Q: What chemical problem does a binder face on this target, a SnoaL-like domain-containing protein from leotiomyceta?

A: The site spans helices and loops where acidic side chains mingle with histidines, prolines and other uncharged groups. A binder has to cover that mixed surface while replacing the hydrogen bonds its polar atoms make with water. Every structure and outcome described here is computed, not measured.

Q: The binder is a 70-residue minibinder, and these are the sequences.

Target: MPSEQQPPTIMSTDQTPEEQKNIDICKQYMSIAYNPKENKGASSVQHLCHPDSWFWSPSTFPGCETPMDYAESHSHVMSSVPDLHILRYDQAWSKTSHVLLRYTAEGHFKGEPYQGIEPNGHHARWSAAAIFEVEEGKIRSFTKDWDQKVMQIQLGWAPVVGGSENPRWDVEALRKPEEARRKKA

Starting binder: MDYKKMTKEELEVELKEALRLLEYYQSGGDPSLSPEERKIVIRRLGNNIFRLTYYIEEYLKDPGFAEKHR

Co-folded model of the target and the binder:
């Protein structure tokens, strides 16, 4: 699969004004969480979150119970991946108070060592789905599903092992365009 | 803890205590905590302070609600 292939971008034009506002709130939250200049931890997103809000993701982000905690965990990841950012929202839609954002994120392992692994400059690009509920203009719940292994393999944080490989991913093919760009810079 | 069921006075007591504990842990209190444990405790206190502050402000917006719980 070529590194430039992406999930199709689907943007509904029949969202109600309130549904679009809910989408924008969730995008604002994500843009802060994924921005090294703006994300100083949990407090940076607190104004977008209901105090009783909760976060959940299967087996990833240990100890993250709220969307504020999720942003905090990302402020730590940015020490290793200092150019972490959302490249694009491949899907963004809402049904009443629920919002789905499927997004492509990327960055390079060029900051601090990660759990004893020295930075290697590798580029990673991955997709994730974030599902929110918005209540009275504040995030009430946030669940995330993603294949973390795709990111970890690309960054060199996890080995490629049998049975966990996605045959549509050629890690070296994903890296080649970035290497060419780095050479021209 | 169900903050919706607490009086404003009870919320204010809890907030004062949470702020005291936050200062205690942030200044290195309880040296038996690992750095990871300390981060979790501080984070949970911060979340509680946010919730307490929110519900105290709701009482300020609806003073009649406070009178109903006397």
């Amino acid at each position: 699969m070529p590194s430039e292939q992406q999930p199709p971008t689907i943007m509904s034009t029949d969202q109600t004004p309130e549904e679009q506002k809910n989408i924008d709130i969730c995008k604002q939250y994500m843009s802060i969480a994924y921005n090294p200049k703006e994300n100083k931890g949990a407090s940076s997103v607190q104004h977008l979150c209901h105090p009783d809000s909760w976060f959940w993701s299967p087996s990833t982000f240990p100890g993250c119970e709220t969307p504020m905690d999720y942003a905090e965990s990302h402020s730590h990841v940015m020490s290793s991946v200092p150019d972490l950012h959302i490249l694009r929202y491949d899907q963004a839609w809402s049904k009443t108070s629920h919002v789905l954002l499927r997004y492509t994120a990327e960055g390079h392992f060029k900051g601090e060592p990660y759990q004893g692994i020295e930075p290697n400059g590798h580029h990673a690009r991955w997709s994730a789905a974030a599902i929110f509920e918005v209540e009275e203009g504040k995030i009430r719940s946030f669940t995330k599903d993603w294949d973390q292994k795709v990111m970890q393999i690309q960054l060199g944080w996890a080995p490629v092992v049998g049975g966990s490989e996605n045959p549509r991913w050629d890690v070296e093919a994903l890296r080649k365009p970035e290497e060419a760009r780095r050479k021209k810079a | 803890m169900d903050y919706k069921k607490m009086t404003k006075e009870e919320l204010e007591v809890e907030l004062k205590e949470a702020l005291r504990l936050l200062e205690y842990y942030q200044s290195g209190g309880d040296p038996s905590l690992s750095p990871e444990e300390r981060k979790i405790v501080i984070r949970r206190l911060g979340n509680n302070i946010f919730r307490l502050t929110y519900y105290i402000e709701e009482y300020l917006k609806d003073p009649g609600f406070a009178e109903k719980h006397r």

Each trial edits the binder and is compared with the parent sequence, the best design so far. What does Phe50 to Leu do?

A: Phe50 sits in the binder's second helix. The starting design has no reliable placement on the target, so its residues have no known partners. The edit ranks worse. Leucine keeps a nonpolar side chain but gives up the ring, and the placement remains uncertain.

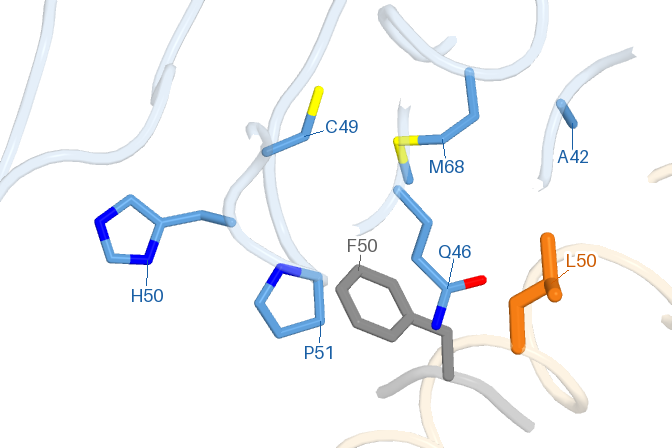
Phe50 to Leu is shown with target Gln46, His50, Pro51 and Met68, the old side chain in gray, the new in orange and target residues in blue. In every panel, a dashed line is a polar contact in that particular model; a bond that most other predictions lack is treated as absent in the text.

Q: And Tyr55 to Met, further along that helix?

A: It is a predicted loss. A flexible, sulfur-containing chain replaces the ring and hydroxyl, but with neither version docking convincingly, no contact explains the result.

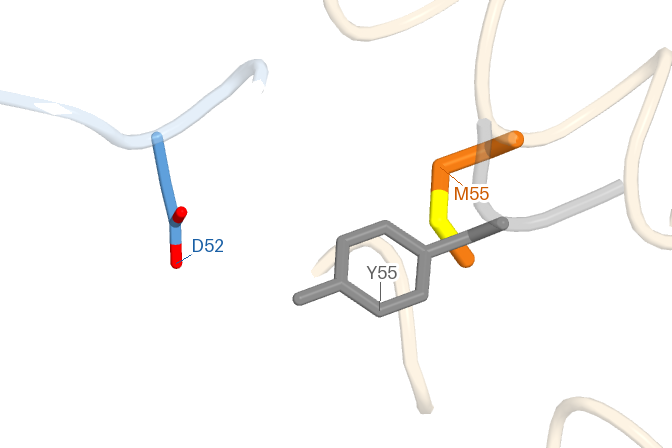
Tyr55 to Met is shown with target Asp52.

Q: What about Arg44 to Met, also in the second helix?

A: That scores below the parent sequence. Removing a positive charge might be costly near acidic residues, though the binder's position is too uncertain to say.

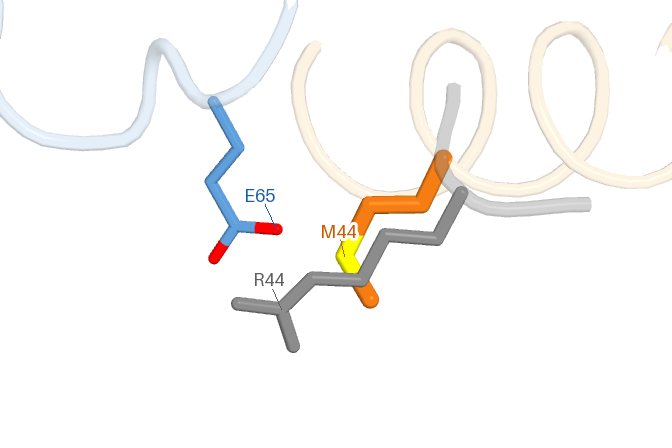
Arg44 to Met is shown with target Glu65.

Q: How does Phe50 to Ser fare?

A: It ranks worse, again with no settled binding mode. Neither a small polar residue nor a branched nonpolar one improves on the ring here.

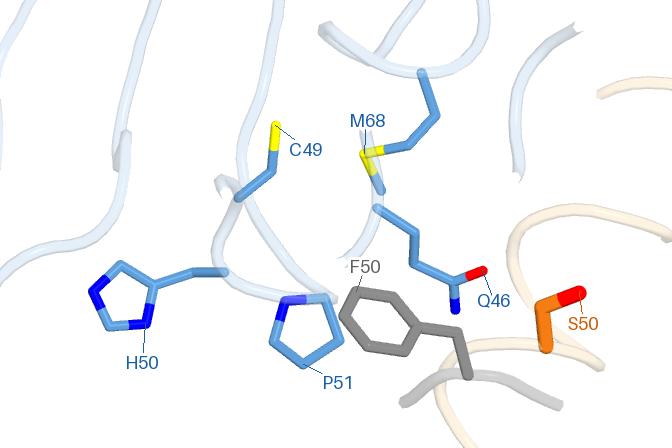
Phe50 to Ser is shown with target Gln46, His50, Pro51 and Met68.

Q: What if Arg43 to Tyr is paired with Tyr54 to Leu, toward opposite ends of the helix?

A: The pair is predicted to be harmful. One edit removes a charge and the other a ring, and their effects cannot be separated. The docking stays unresolved.

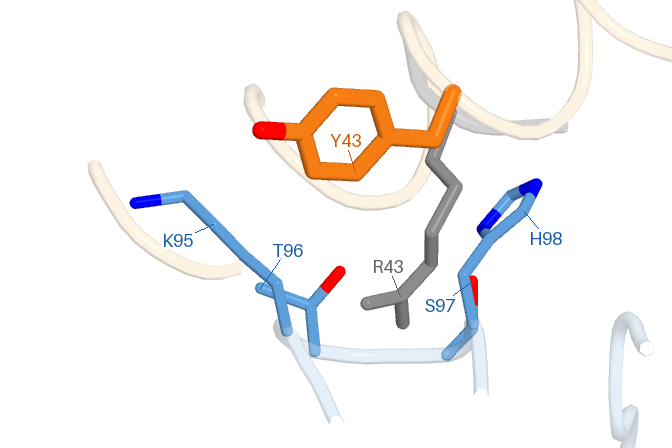
Arg43 to Tyr is shown with target Lys95, Thr96, Ser97 and His98, the old binder laid onto the new pose.

Q: And Arg43 to Tyr with Arg44 to Tyr?

A: This scores below the parent sequence too. Two neighboring positive charges become aromatic rings, and no dependable interface emerges.

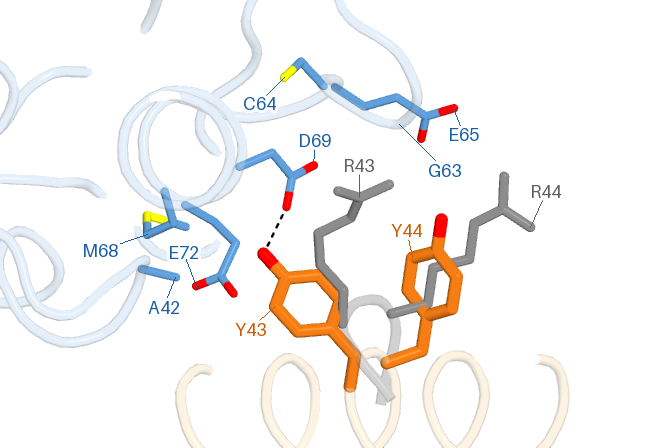
Arg43 to Tyr and Arg44 to Tyr are shown with target residues including Glu65, Asp69 and Glu72.

Q: What comes of Arg51 to Ile, in the same helix?

A: A predicted loss. Isoleucine's side chain cannot donate hydrogen bonds as arginine's can, but without a trustworthy pose the cause is unknown.

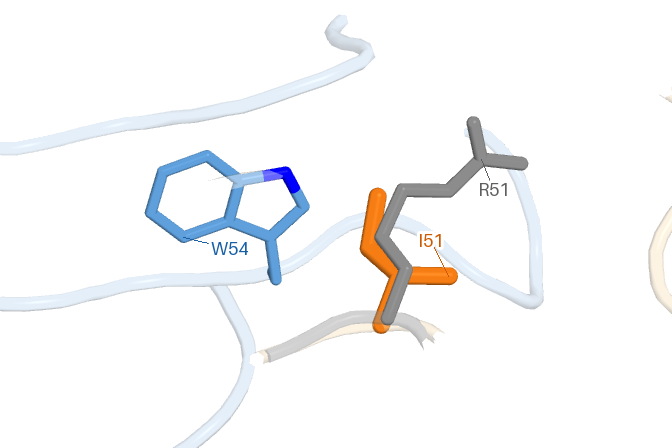
Arg51 to Ile is shown with target Trp54, the old binder laid onto the new pose.

Q: What about Tyr55 to His?

A: It ranks worse. Histidine offers a smaller ring that can still hydrogen bond, yet the binder finds no definite position.

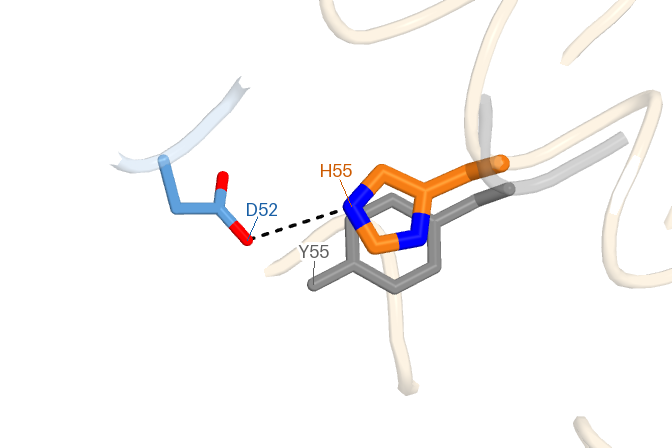
Tyr55 to His is shown with target Asp52.

Q: How do Arg44 to Met and Arg51 to Leu do together?

A: They are predicted to be harmful, and the placement is still doubtful. The methionine edit already scores lower alone, so this says little about the leucine.

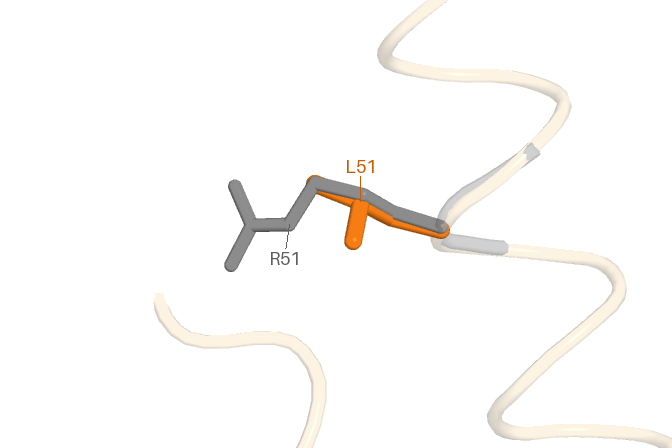
Arg51 to Leu is shown with the old binder laid onto the new pose and no target residue close enough to draw.

Q: And Tyr55 to Lys?

A: It scores below the parent sequence, with no clear pose to explain why. Tyrosine outranks methionine, histidine and lysine here, and the starting design remains the parent sequence.

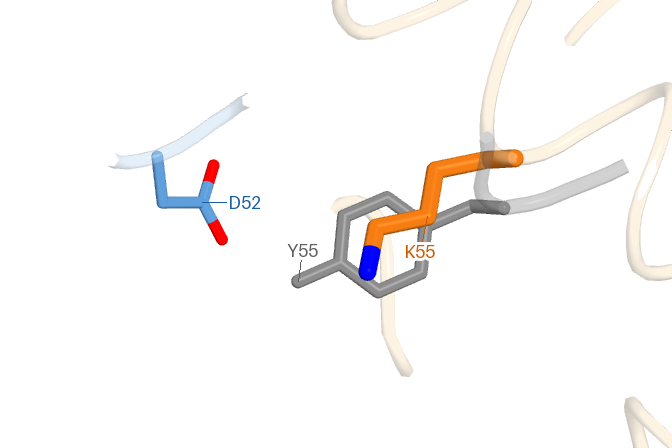
Tyr55 to Lys is shown with target Asp52.

Q: What happens with Gly46 to Arg?

A: Gly46, in the second helix, has no side chain and no known partner. The edit is a predicted gain and is carried forward. Arg46 makes no consistent contact with the target, so contacts do not explain this. Arginine favors a helix more than glycine does and adds positive charge, and either might help.

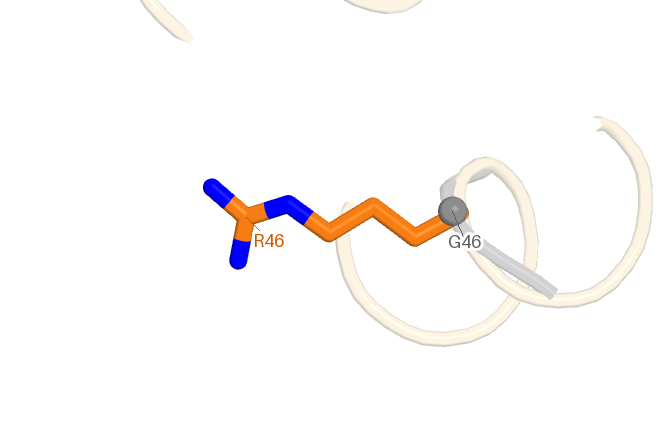
Gly46 to Arg is shown with no target residue close enough to draw.

Q: What about Leu45 to Pro, right next door?

A: Leu45 has no lasting contact with the target. The edit brings a large predicted gain and joins the parent sequence. Pro45 has no lasting contact either, but binder Arg46 now forms a salt bridge with target Asp69, and binder Tyr55 rests against target Asp52. Proline restricts the backbone and lacks the amide hydrogen a helix normally uses, so it may reshape this stretch and present its neighbors better.

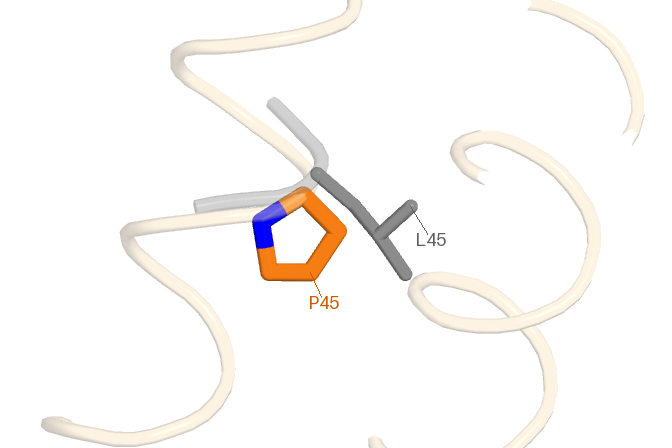
Leu45 to Pro is shown with no target residue close enough to draw.

Q: How does Lys39 to Arg with Arg46 to Ala fare?

A: Lys39, early in the second helix, lies against target His76. Arg46 touches target Ala42 and forms salt bridges with target Asp69 and Glu72. The pair ranks worse. Arg39 keeps the histidine contact and adds a salt bridge to target Glu72, while Ala46 holds on to nothing. Losing the charged reach of Arg46 probably outweighs the new bridge, though neither edit is isolated.

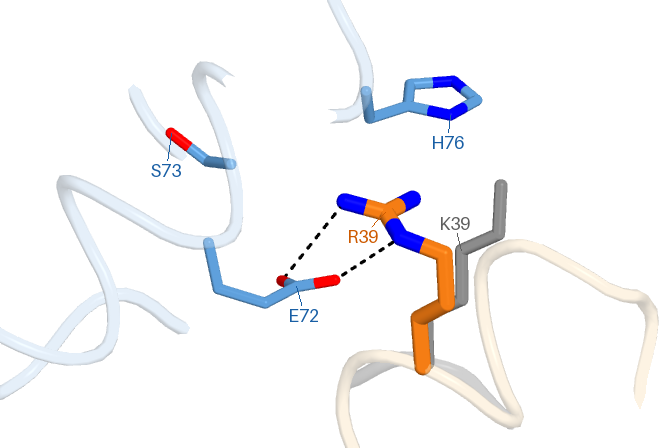
Lys39 to Arg is shown with target Glu72, Ser73 and His76.

Q: And Arg43 to Met with Arg46 to Lys?

A: Arg43 hydrogen bonds to the backbone of target Gly63, leans on target Asp69 and pairs with target Glu72. Arg46 has the same three partners as before. The result is a predicted loss. Met43 lies against target Cys64, Asp69 and Ser73 but has no hydrogen bond or salt bridge, and Lys46 keeps only target Glu72. Arginine's broad guanidinium group can serve several oxygens at once, which neither replacement seems to match. Either edit or both could be responsible.

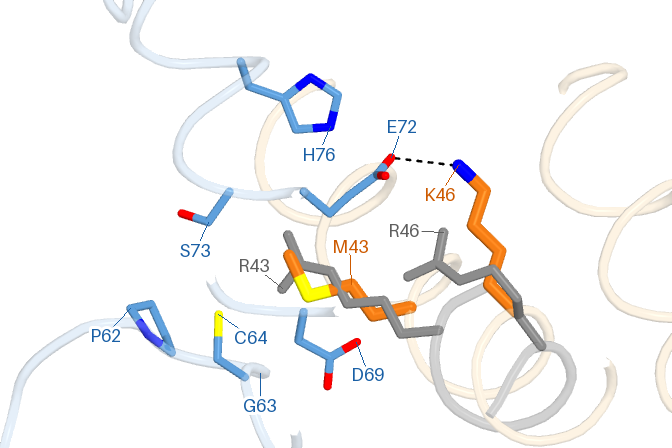
Arg43 to Met and Arg46 to Lys are shown with target residues including Gly63, Cys64, Asp69 and Glu72.

Q: What does Gly64 to Asn do?

A: Binder Gly64 is in the third helix and has no regular partner on the target. The edit is predicted to be harmless, ranking about level, and is not kept. Asn64 also lacks a partner, which probably explains the indifference.

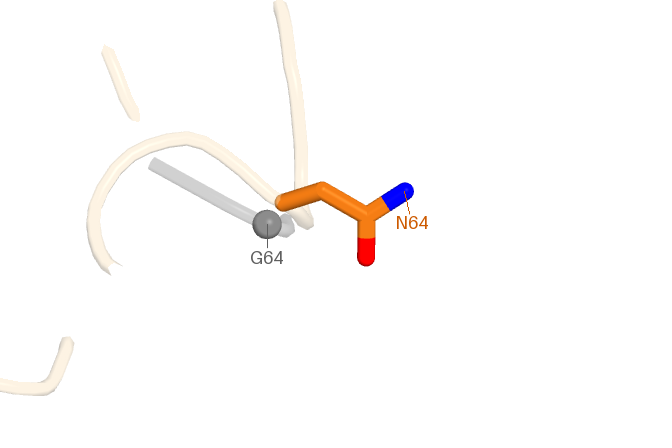
Gly64 to Asn is shown with no target residue close enough to draw.

Q: What about Lys39 to Arg with Leu52 to Ala?

A: Lys39 lies against target His76, while Leu52, also in the second helix, does not steadily touch the target. The pair scores above the parent sequence, and both edits are kept. Arg39 adds a hydrogen bond to its contact with the histidine, and Ala52 has no target partner. Binder Arg51 gains a hydrogen bond to the backbone of target Pro51, while binder Arg46 loses its bridge to target Glu72. The new hydrogen bonds may explain the gain, and the smaller alanine may let the helix shift, but neither edit can be credited alone.

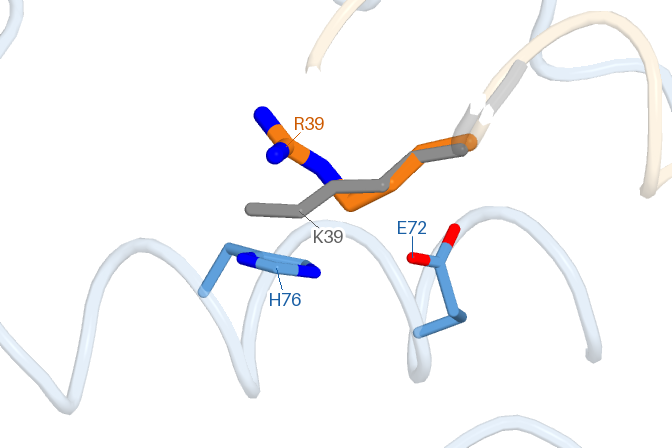
Lys39 to Arg is shown with target Glu72 and His76.

Q: How does Phe50 to Gln fare?

A: In the parent sequence, the ring nestles against target Gln46, His50, Pro51 and Met68. The edit is predicted to be harmful. Gln50 only grazes three of these and loses the histidine. Binder Arg51 also gives up its hydrogen bond and packing with target Pro51, touching target Asp52 instead. A broad nonpolar ring seems to fill this patch best. That fits the lower ranks of leucine and serine, although their poses are uncertain.

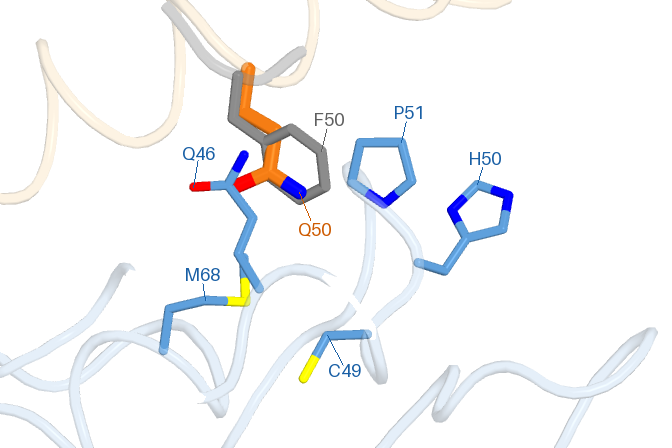
Phe50 to Gln is shown with target Gln46, His50, Pro51 and Met68.

Q: And Arg46 to Ser?

A: Arg46 touches target Ala42 and forms a salt bridge with target Asp69. The edit ranks worse. Ser46 keeps neither contact, and binder Asn47 loses its hydrogen bond and packing with target Thr66. Binder Arg39 picks up a salt bridge to target Glu72 and binder Ile40 meets target Pro62, but these apparently do not compensate. Serine is uncharged and probably too short to reach the aspartate, and this single edit supports the value of arginine here.

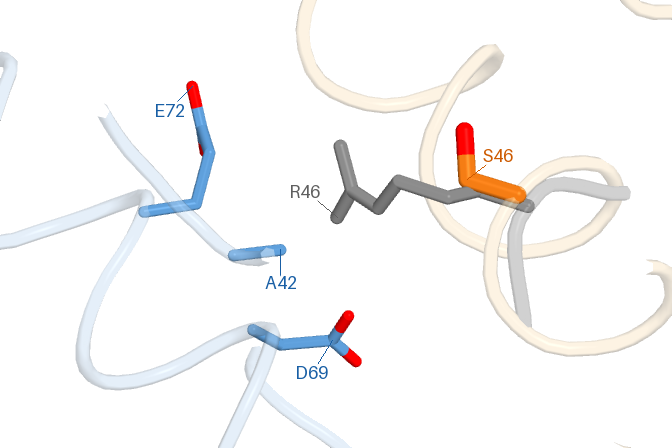
Arg46 to Ser is shown with target Ala42, Asp69 and Glu72.

Q: Which design is best overall?

A: It carries Gly46 to Arg, Leu45 to Pro, Lys39 to Arg and Leu52 to Ala. It ranks far better than the start, and its interface is predicted with confidence.

Final binder: MDYKKMTKEELEVELKEALRLLEYYQSGGDPSLSPEERRIVIRRPRNNIFRATYYIEEYLKDPGFAEKHR

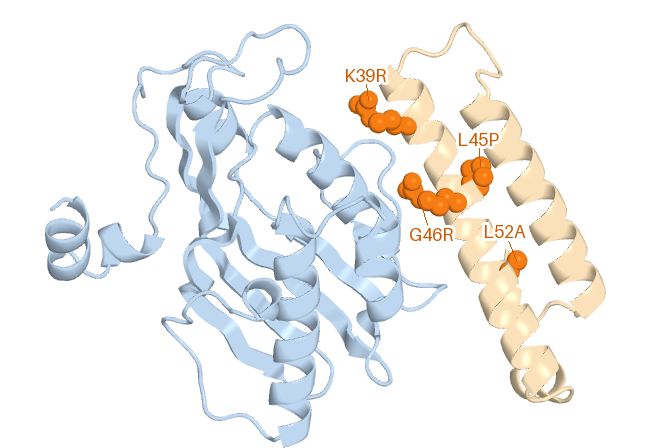
The whole final complex is shown with the target in pale blue, the binder in pale orange and the side chains that differ from the start as orange spheres.

Q: What does this target want from a binder?

A: The predictions favor one helix with a polar, arginine-rich stretch followed by aromatic rings. Long, positively charged side chains meet the acidic patch: binder Arg43 pairs with target Glu72, Arg44 with target Glu65 and Arg46 with target Asp69. Hydrogen bond donors surround them. Binder Arg39 bonds to target His76, Arg43 to the backbone of target Pro62 and Gly63, and Asn47 to target Thr66 and Asp69.

Further along, binder Phe50 covers target Gln46, His50, Pro51 and Met68. Binder Arg51, Tyr54 and Tyr55 gather around that same proline, with Arg51 bonding to its backbone and Tyr55 to target Asp52. Binder Pro45 is favored too, probably for the shape it gives the backbone.

The predictions most clearly argue against shortening binder Arg46 or replacing binder Phe50 with a smaller or polar residue. They also disfavor uncharged replacements for binder Arg43, Arg44 and Arg51 and the substitutes tried for binder Tyr54 and Tyr55, though that evidence comes from paired edits or uncertain poses.